Q: What surface does this nanobody cover on its target, a winged helix DNA-binding domain-containing protein from Actinomycetes?

A: A largely hydrophobic one, formed by helices and neighbouring loops, with polar residues around it. The structures are computed, and every verdict on binding is a prediction from a modelled interface, not a measurement.

Q: The target sequence is: MSVTEPTADALPQLEQLLLDPTRLTIVSLVSATNWCEFAFVRANAQLSDSALSKQLTTLGGAGLVEIRKGYVGRRPRTWVRATPAGRERLRTHLAGLQQIADRAQQAAAGLPDDDTDPGTGTSAS

The starting nanobody is: QVQLVESGGGVVQPGRSLRLSCAASGSIPNIVLMGWYRQAPGKQRELVASITFGGIYTNYADSVKGRFTISRDNSKNTMYLQMNSLKPEDTAVYYCYALHLIKPPDGGRPALIYWGQGTQVTVSS

Backbone model:
């Protein structure tokens, strides 16, 4: 069955929090390494201290990242990493976006050489 | 390389409408999500709206729900943001973005985010 059915599956569940490009950037960045310093994440996400802190609180509360505090010399430092579950949820989220795109592309392209046309007389909608 | 080009910004009175456009100047393969974010002076960037490929899934910030509509014109490969009932609080630089998934993932690095240069929207009497 070519993909003329919009009901082929339920839409994949997406991570609502990761639809925000800032949060997606943060989680993607920290998933690529073990531990990232707060300042590195802040610079690459182009956020203020308070904005990044709020984002990390949100992401941490959702279980996507883990925050560790420690010291470099006598200065307190904060590090962030994706949790194992966070890495899996990021991967699943991106796969879900790809799934949605694939289904929409197939539906829009329809049947490239199939004579079942859009809008011939079988349309009952 | 690939450029996202916004247009349609300007100065309007409260209560009026604007329509923003975002077009890719080249081919970005496998765009799975596009959207708009905005940044007002002295504030952090915030997501305004996002749309999956094919338009099946849309998401909006609470502050714009019911007033803004994101859409895509498949015939022109262009994304739009229709902004109705504009308020002074909507004054910001509006940026489009596109999420490109790399297929197949290369070394576990599946995604790139492309950002536009921004277009100014000013709502004032």
């Amino acid at each position: 069955m070519s993909v003329t059915e919009p009901t082929a599956d339920a839409l994949p569940q997406l991570e609502q929090l990761l639809l925000d490009p800032t949060r997606l950037t943060i989680v993607s960045l920290v998933s690529a390494t073990n531990w990232c310093e707060f300042a590195f994440v802040r610079a690459n996400a182009q956020l203020s201290d308070s904005a990044l802190s709020k984002q990390l609180t949100t992401l941490g509360g959702a279980g996507l990242v883990e925050i560790r505090k420690g010291y470099v010399g006598r200065r307190p430092r904060t590090w962030v990493r994706a949790t194992p579950a966070g890495r899996e949820r990021l991967r699943t989220h991106l796969a879900g976006l790809q799934q949605i795109a694939d289904r929409a592309q197939q539906a829009a392209a329809g049947l490239p050489d199939d004579d079942t046309d859009p809008g011939t007389g079988t349309s009952a909608s | 390389q690939v450029q996202l080009v916004e247009s349609g910004g300007g100065v309007v009175q409260p209560g009026r409408s604007l329509r923003l456009s975002c077009a890719a100047s080249g081919s970005i393969p496998n765009i799975v999500l596009m959207g708009w974010y905005r940044q007002a002076p002295g504030k952090q960037r915030e997501l305004v709206a996002s749309i999956t490929f094919g338009g099946i899934y849309t998401n909006y910030a609470d502050s714009v729900k019911g007033r803004f509509t994101i859409s895509r014109d498949n015939s022109k490969n262009t994304m739009y943001l229709q902004m109705n009932s504009l308020k002074p609080e909507d004054t910001a630089v509006y940026y489009c973005y596109a999420l490109h998934l790399i297929k197949p993932p290369d070394g576990g690095r599946p995604a790139l985010i492309y950002w536009g240069q921004g277009t100014q929207v000013t709502v004032s009497s």

Numbering runs sequentially along each chain, with no antibody scheme. Where do the two meet?

A: CDR1 touches target L19, L97, Q98 and A101. CDR2 spans target L11 to L19 and I100 to Q105, while CDR3 meets target P21, L24, L94 and Q98. The framework reaches target D20, P21, S48 and A51.

Q: Comparing each variant with the best design so far, what does L99→A in the binder's CDR3 do?

A: It is predicted to be harmful. Leucine packs against target L24, which alanine hardly reaches, so the shorter side chain probably leaves a hydrophobic gap.

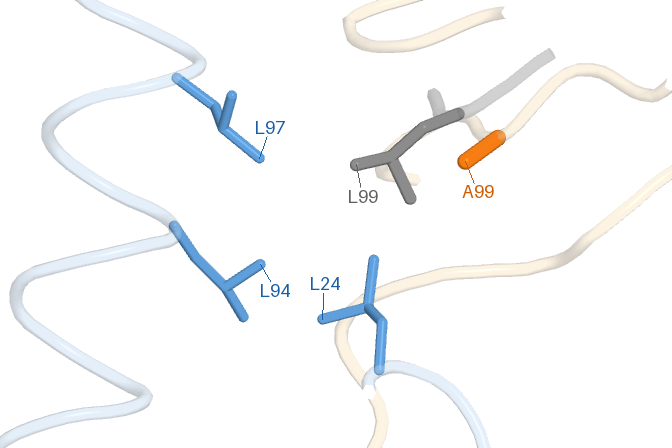
L99→A near target L24, L94 and L97, with the old side chain gray, the new one orange and target residues blue. Throughout, dashed lines are the polar contacts of just the one model drawn; the discussion ignores those that don't recur across predictions.

Q: What about L33→F in CDR1?

A: That is predicted to be very harmful. Leucine rests on target L19, and with phenylalanine no reliable binding arrangement emerges. The ring is also hydrophobic, but may be too bulky here.

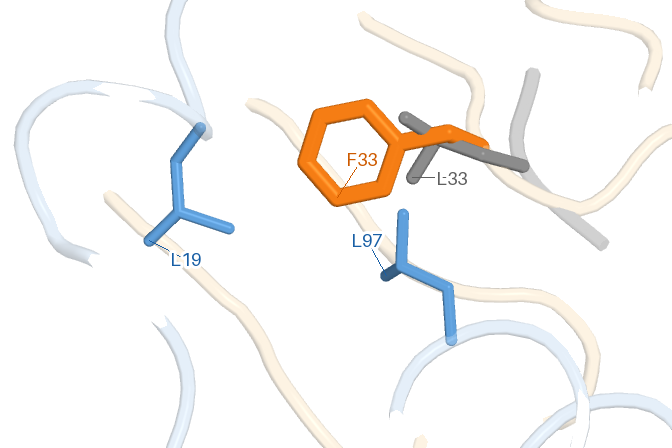
L33→F beside target L19 and L97.

Q: And G54→K in CDR2?

A: This change is predicted to be very harmful. Glycine only grazes target A104, and the lysine variant has no dependable pose. A long, charged side chain may not fit, or the loop may need glycine's backbone freedom.

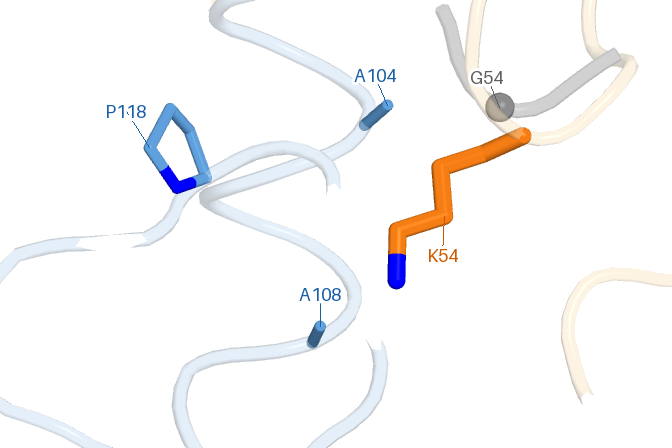
G54→K with target A104, A108 and P118.

Q: How does I56→V + I113→V fare?

A: The pair is predicted to be helpful and becomes the best design so far. In CDR2, valine keeps isoleucine's contact with target L11. In CDR3, I113 only brushes target P21 and T25, whereas V113 packs against P21. Smaller branched side chains may sit more comfortably, but neither change can be credited alone.

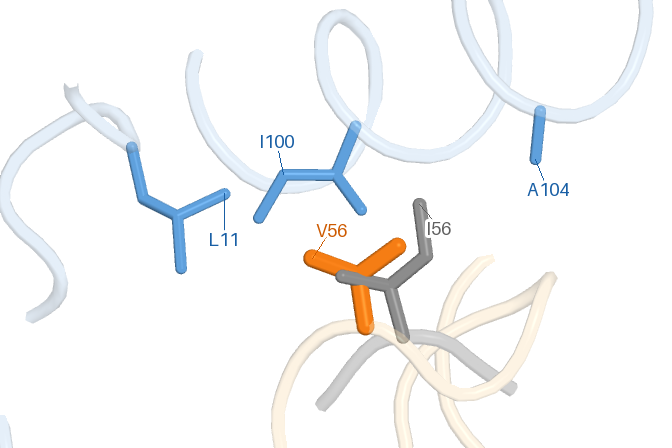
I56→V with target L11, I100 and A104.

Q: What happens with S50→W in CDR2?

A: It is predicted to be very harmful. Serine makes no lasting target contact, yet tryptophan leaves the complex without a credible placement. There may simply be no room for a double ring.

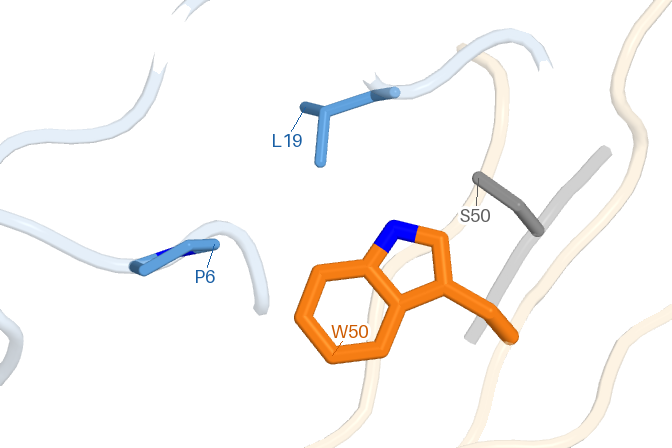
S50→W near target P6 and L19.

Q: And V56→M + L101→S?

A: Together they are predicted to be very harmful. Binder V56 lies against target L11, and binder L101 against target L94 and Q98; with both changed, the pose becomes uncertain. Serine removes hydrophobic bulk and methionine adds a longer, flexible chain, so either could be responsible.

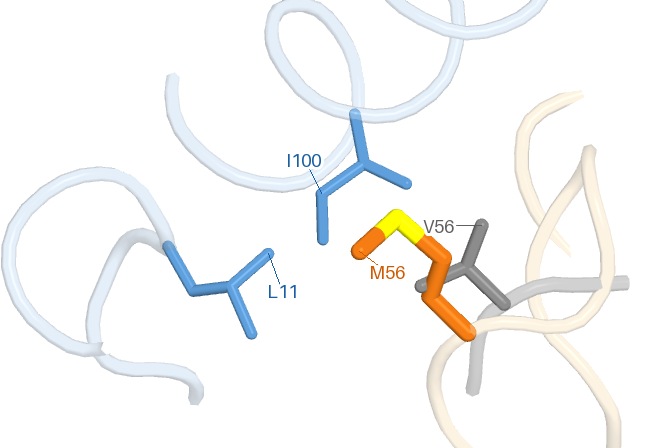
V56→M beside target L11 and I100.

Q: What does Y97→I in CDR3 do?

A: This is predicted to be helpful, and it is carried forward. Both residues pack on target P21, but the binder shifts. Its L33 now meets P21 too, and its Y37 and S50 hydrogen-bond to the backbone of target T22 and L19, respectively. In exchange, binder T52 loses its packing on target I100, Y57 its hydrogen bond to target Q16, and W115 its contact with P21. The smaller side chain seems to let the binder settle around that proline.

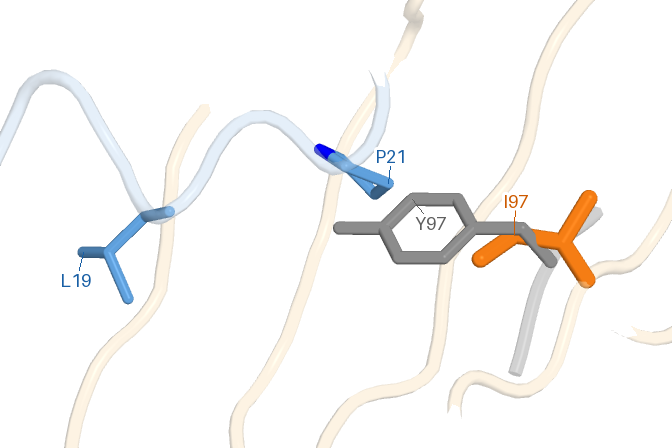
Y97→I with target L19 and P21.

Q: How about T52→I in CDR2?

A: The change is predicted to be very harmful. Threonine lightly touches target L14, L19, L97 and I100, and isoleucine yields no convincing complex. Those neighbours are hydrophobic, but the extra bulk may crowd them, or the loop may need threonine's hydroxyl.

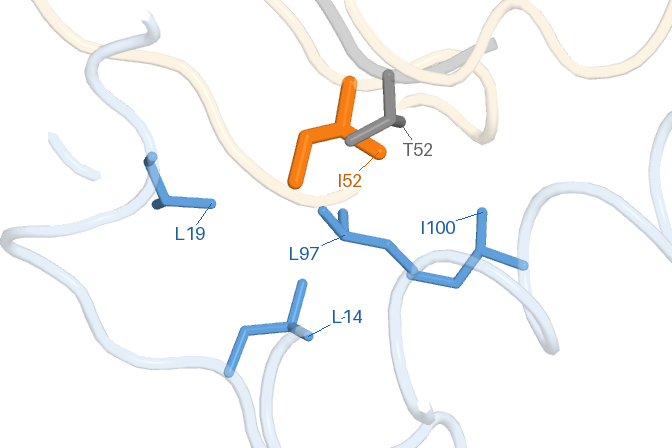
T52→I among target L14, L19, L97 and I100.

Q: And P105→S in CDR3?

A: It is predicted to be harmless, with no real gain, so proline stays. Neither residue holds a steady target contact in this comparison.

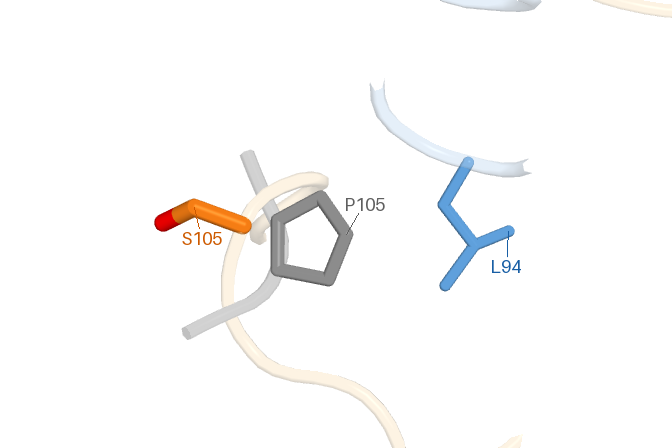
P105→S near target L94.

Q: What of F53→A in CDR2?

A: That is predicted to be harmless, though it is not adopted. Phenylalanine covers target A101, A104 and Q105, while alanine keeps only A101. The ring's additional contacts apparently contribute little.

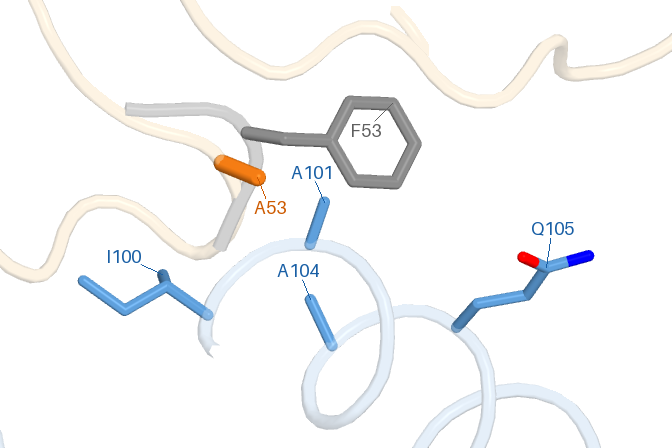
F53→A with target I100, A101, A104 and Q105.

Q: What comes of A111→P in CDR3?

A: It is predicted to be helpful and joins the best design so far. Alanine has no stable contact, whereas proline packs against target L24 and T25, and neighbouring binder P110 gains target L29. Proline adds nonpolar surface and may stiffen the loop in a shape that suits this helix.

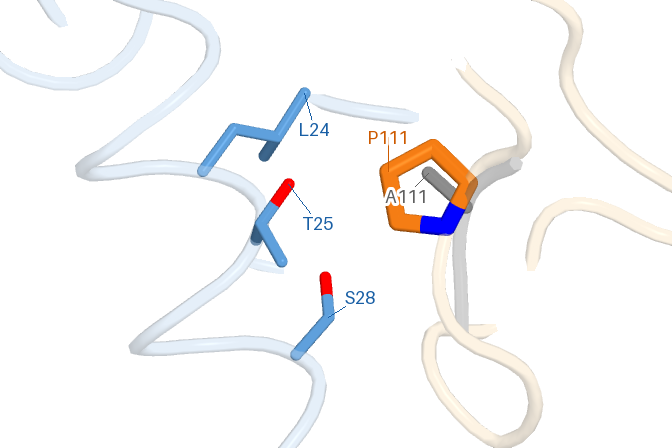
A111→P against target L24, T25 and S28.

Q: How does F53→A + I97→Y turn out?

A: The combination is predicted to be very harmful. Binder position 53 keeps target A101 but loses A104. Tyrosine still meets target P21, but binder L33 and L47 no longer do, and binder T58 loses a backbone hydrogen bond to target Q16. Since F53→A was tolerated earlier, tyrosine is the likelier cause.

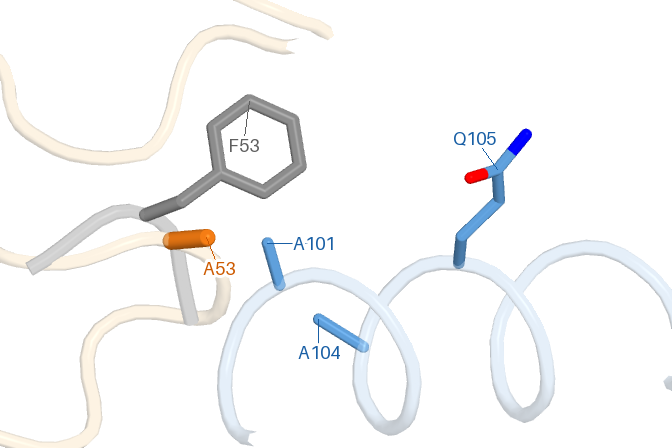
F53→A beside target A101, A104 and Q105.

Q: And I97→Y alone?

A: By itself it is predicted to be very harmful. Tyrosine retains the contact with target P21, yet binder L33 and L47 lose theirs, and binder Y37 loses its bond to the target T22 backbone. Binder K103 gains packing on target Q98 and a salt bridge with target D102, without making up the loss. The ring probably keeps the surrounding binder residues from closing in.

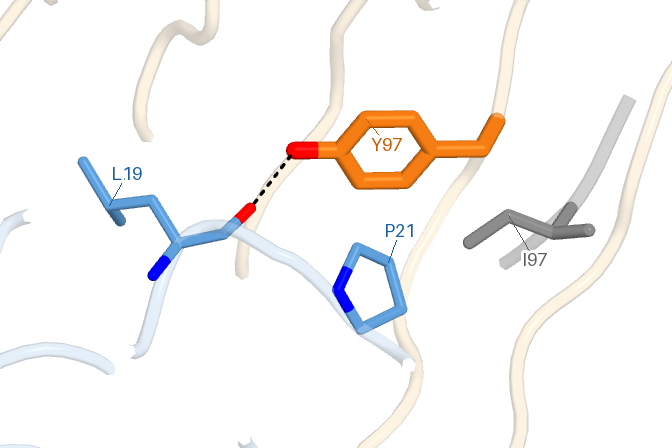
I97→Y next to target L19 and P21.

Q: What about I97→Y + R109→L, both in CDR3?

A: This variant is predicted to be very harmful. Position 109 has no consistent target contact as arginine or leucine. Tyrosine packs on target P21 and adds a hydrogen bond to the target L19 backbone, but the pose moves: binder L33 and L47 leave P21, and binder Q44 loses its hydrogen bond to target S48. One new bond does not appear to replace that broader fit.

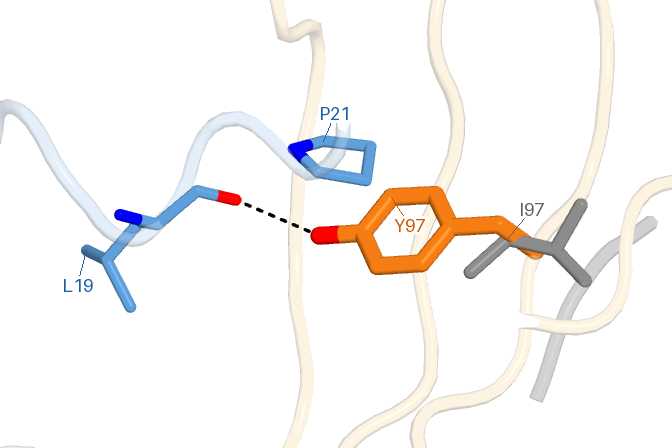
I97→Y with target L19 and P21.

Q: What does D106→G in CDR3 do?

A: It is predicted to be harmless, and is not carried forward. Aspartate skims target R91 and L94, and glycine skims only L94. The negative charge seems to add little, even near an arginine.

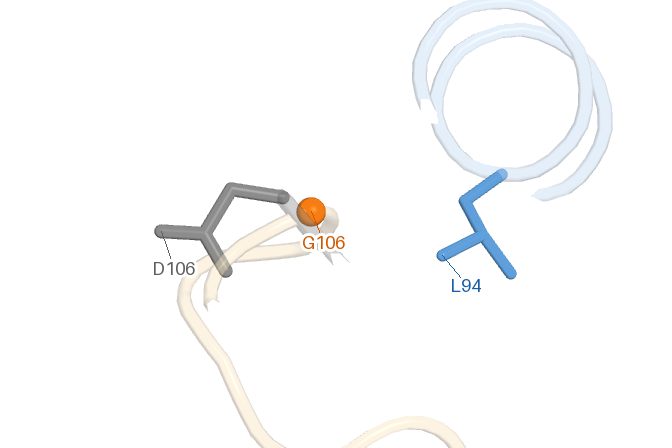
D106→G near target L94.

Q: And I102→L in the same loop?

A: That swap is predicted to be harmless, leaving the best design so far unchanged. The side chains are similar, and neither engages the target steadily.

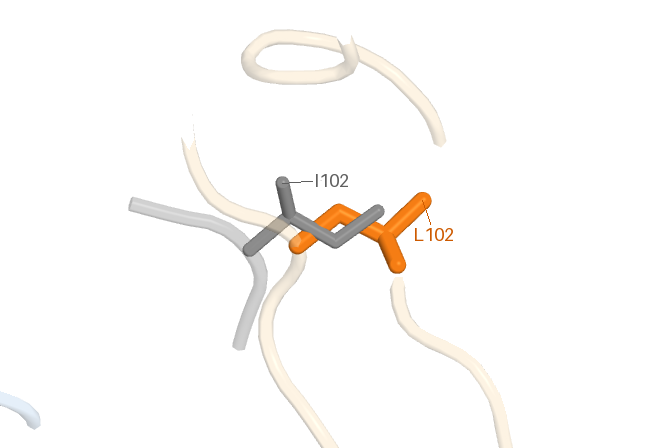
I102→L, with no target residue close enough to draw.

Q: How does L99→V + P104→T fare?

A: The two are predicted to be harmless together, and are not kept. Binder L99 packs on target P21 and L24, while valine holds only P21, and binder V32 loses target A101. Binder position 104 has no steady contact either way. The contacts do not explain why these losses are tolerated, though valine retains more hydrophobic bulk than alanine did.

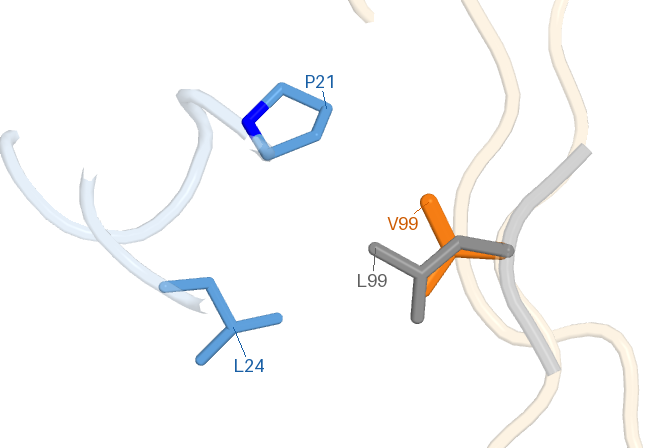
L99→V beside target P21 and L24.

Q: What about L33→D in CDR1?

A: It is predicted to be very harmful. Leucine packs on target L19 and P21, and with aspartate no trustworthy pose is found. Burying a charge against these nonpolar residues is probably costly. Taken with the phenylalanine result, this suggests that both size and chemistry matter here.

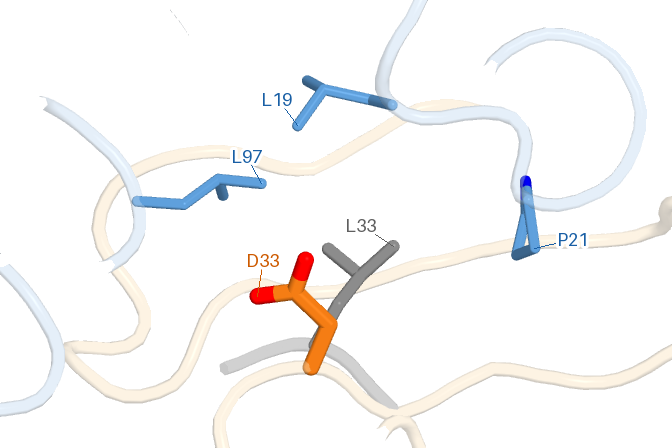
L33→D laid onto the earlier design's pose, with target L19, P21 and L97.

Q: Which design is best overall?

A: The one carrying I56→V + Y97→I + A111→P + I113→V. It is predicted to bind far better than the start, and its modelled interface is confident.

Its sequence is: QVQLVESGGGVVQPGRSLRLSCAASGSIPNIVLMGWYRQAPGKQRELVASITFGGVYTNYADSVKGRFTISRDNSKNTMYLQMNSLKPEDTAVYYCIALHLIKPPDGGRPPLVYWGQGTQVTVSS

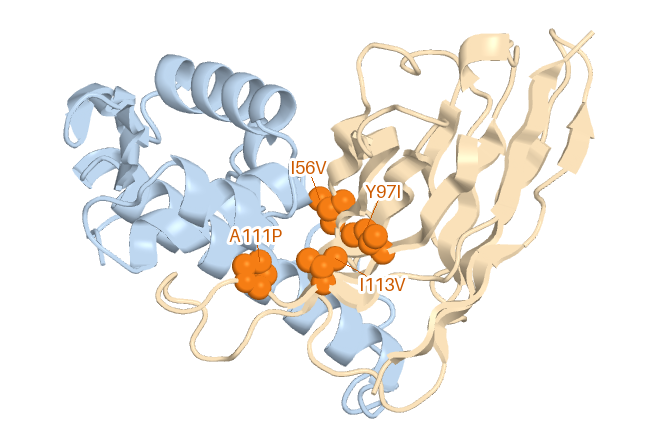
The final complex, with the target pale blue, the binder pale orange and the side chains that differ from the start as orange spheres.

Q: So what does this target want from a binder?

A: The predictions favor close, aliphatic packing around target L19, P21 and L24: leucine at binder 33, isoleucine at 97, and leucine or possibly valine at 99. They also favor proline at binder 111, against target L24 and T25.

In the final model, binder V56 and Y57 cover target L11, L14 and I100, while binder V32 and L101 meet the helix carrying target L94 and L97. Hydrogen bonds run from binder Y37 to target D20 and T22, S50 to the target L19 backbone, and Q44 to target S48. Most of these positions are not varied alone, so their individual importance is uncertain.

The predictions favor keeping the small residues at binder 50, 52 and 54, and avoiding tyrosine at 97, phenylalanine or aspartate at 33, and alanine at 99. Binder 53, 102, 105 and 106 tolerate the changes tried. Overall, a snug fit around target P21 appears to matter more than added bulk or an isolated polar contact.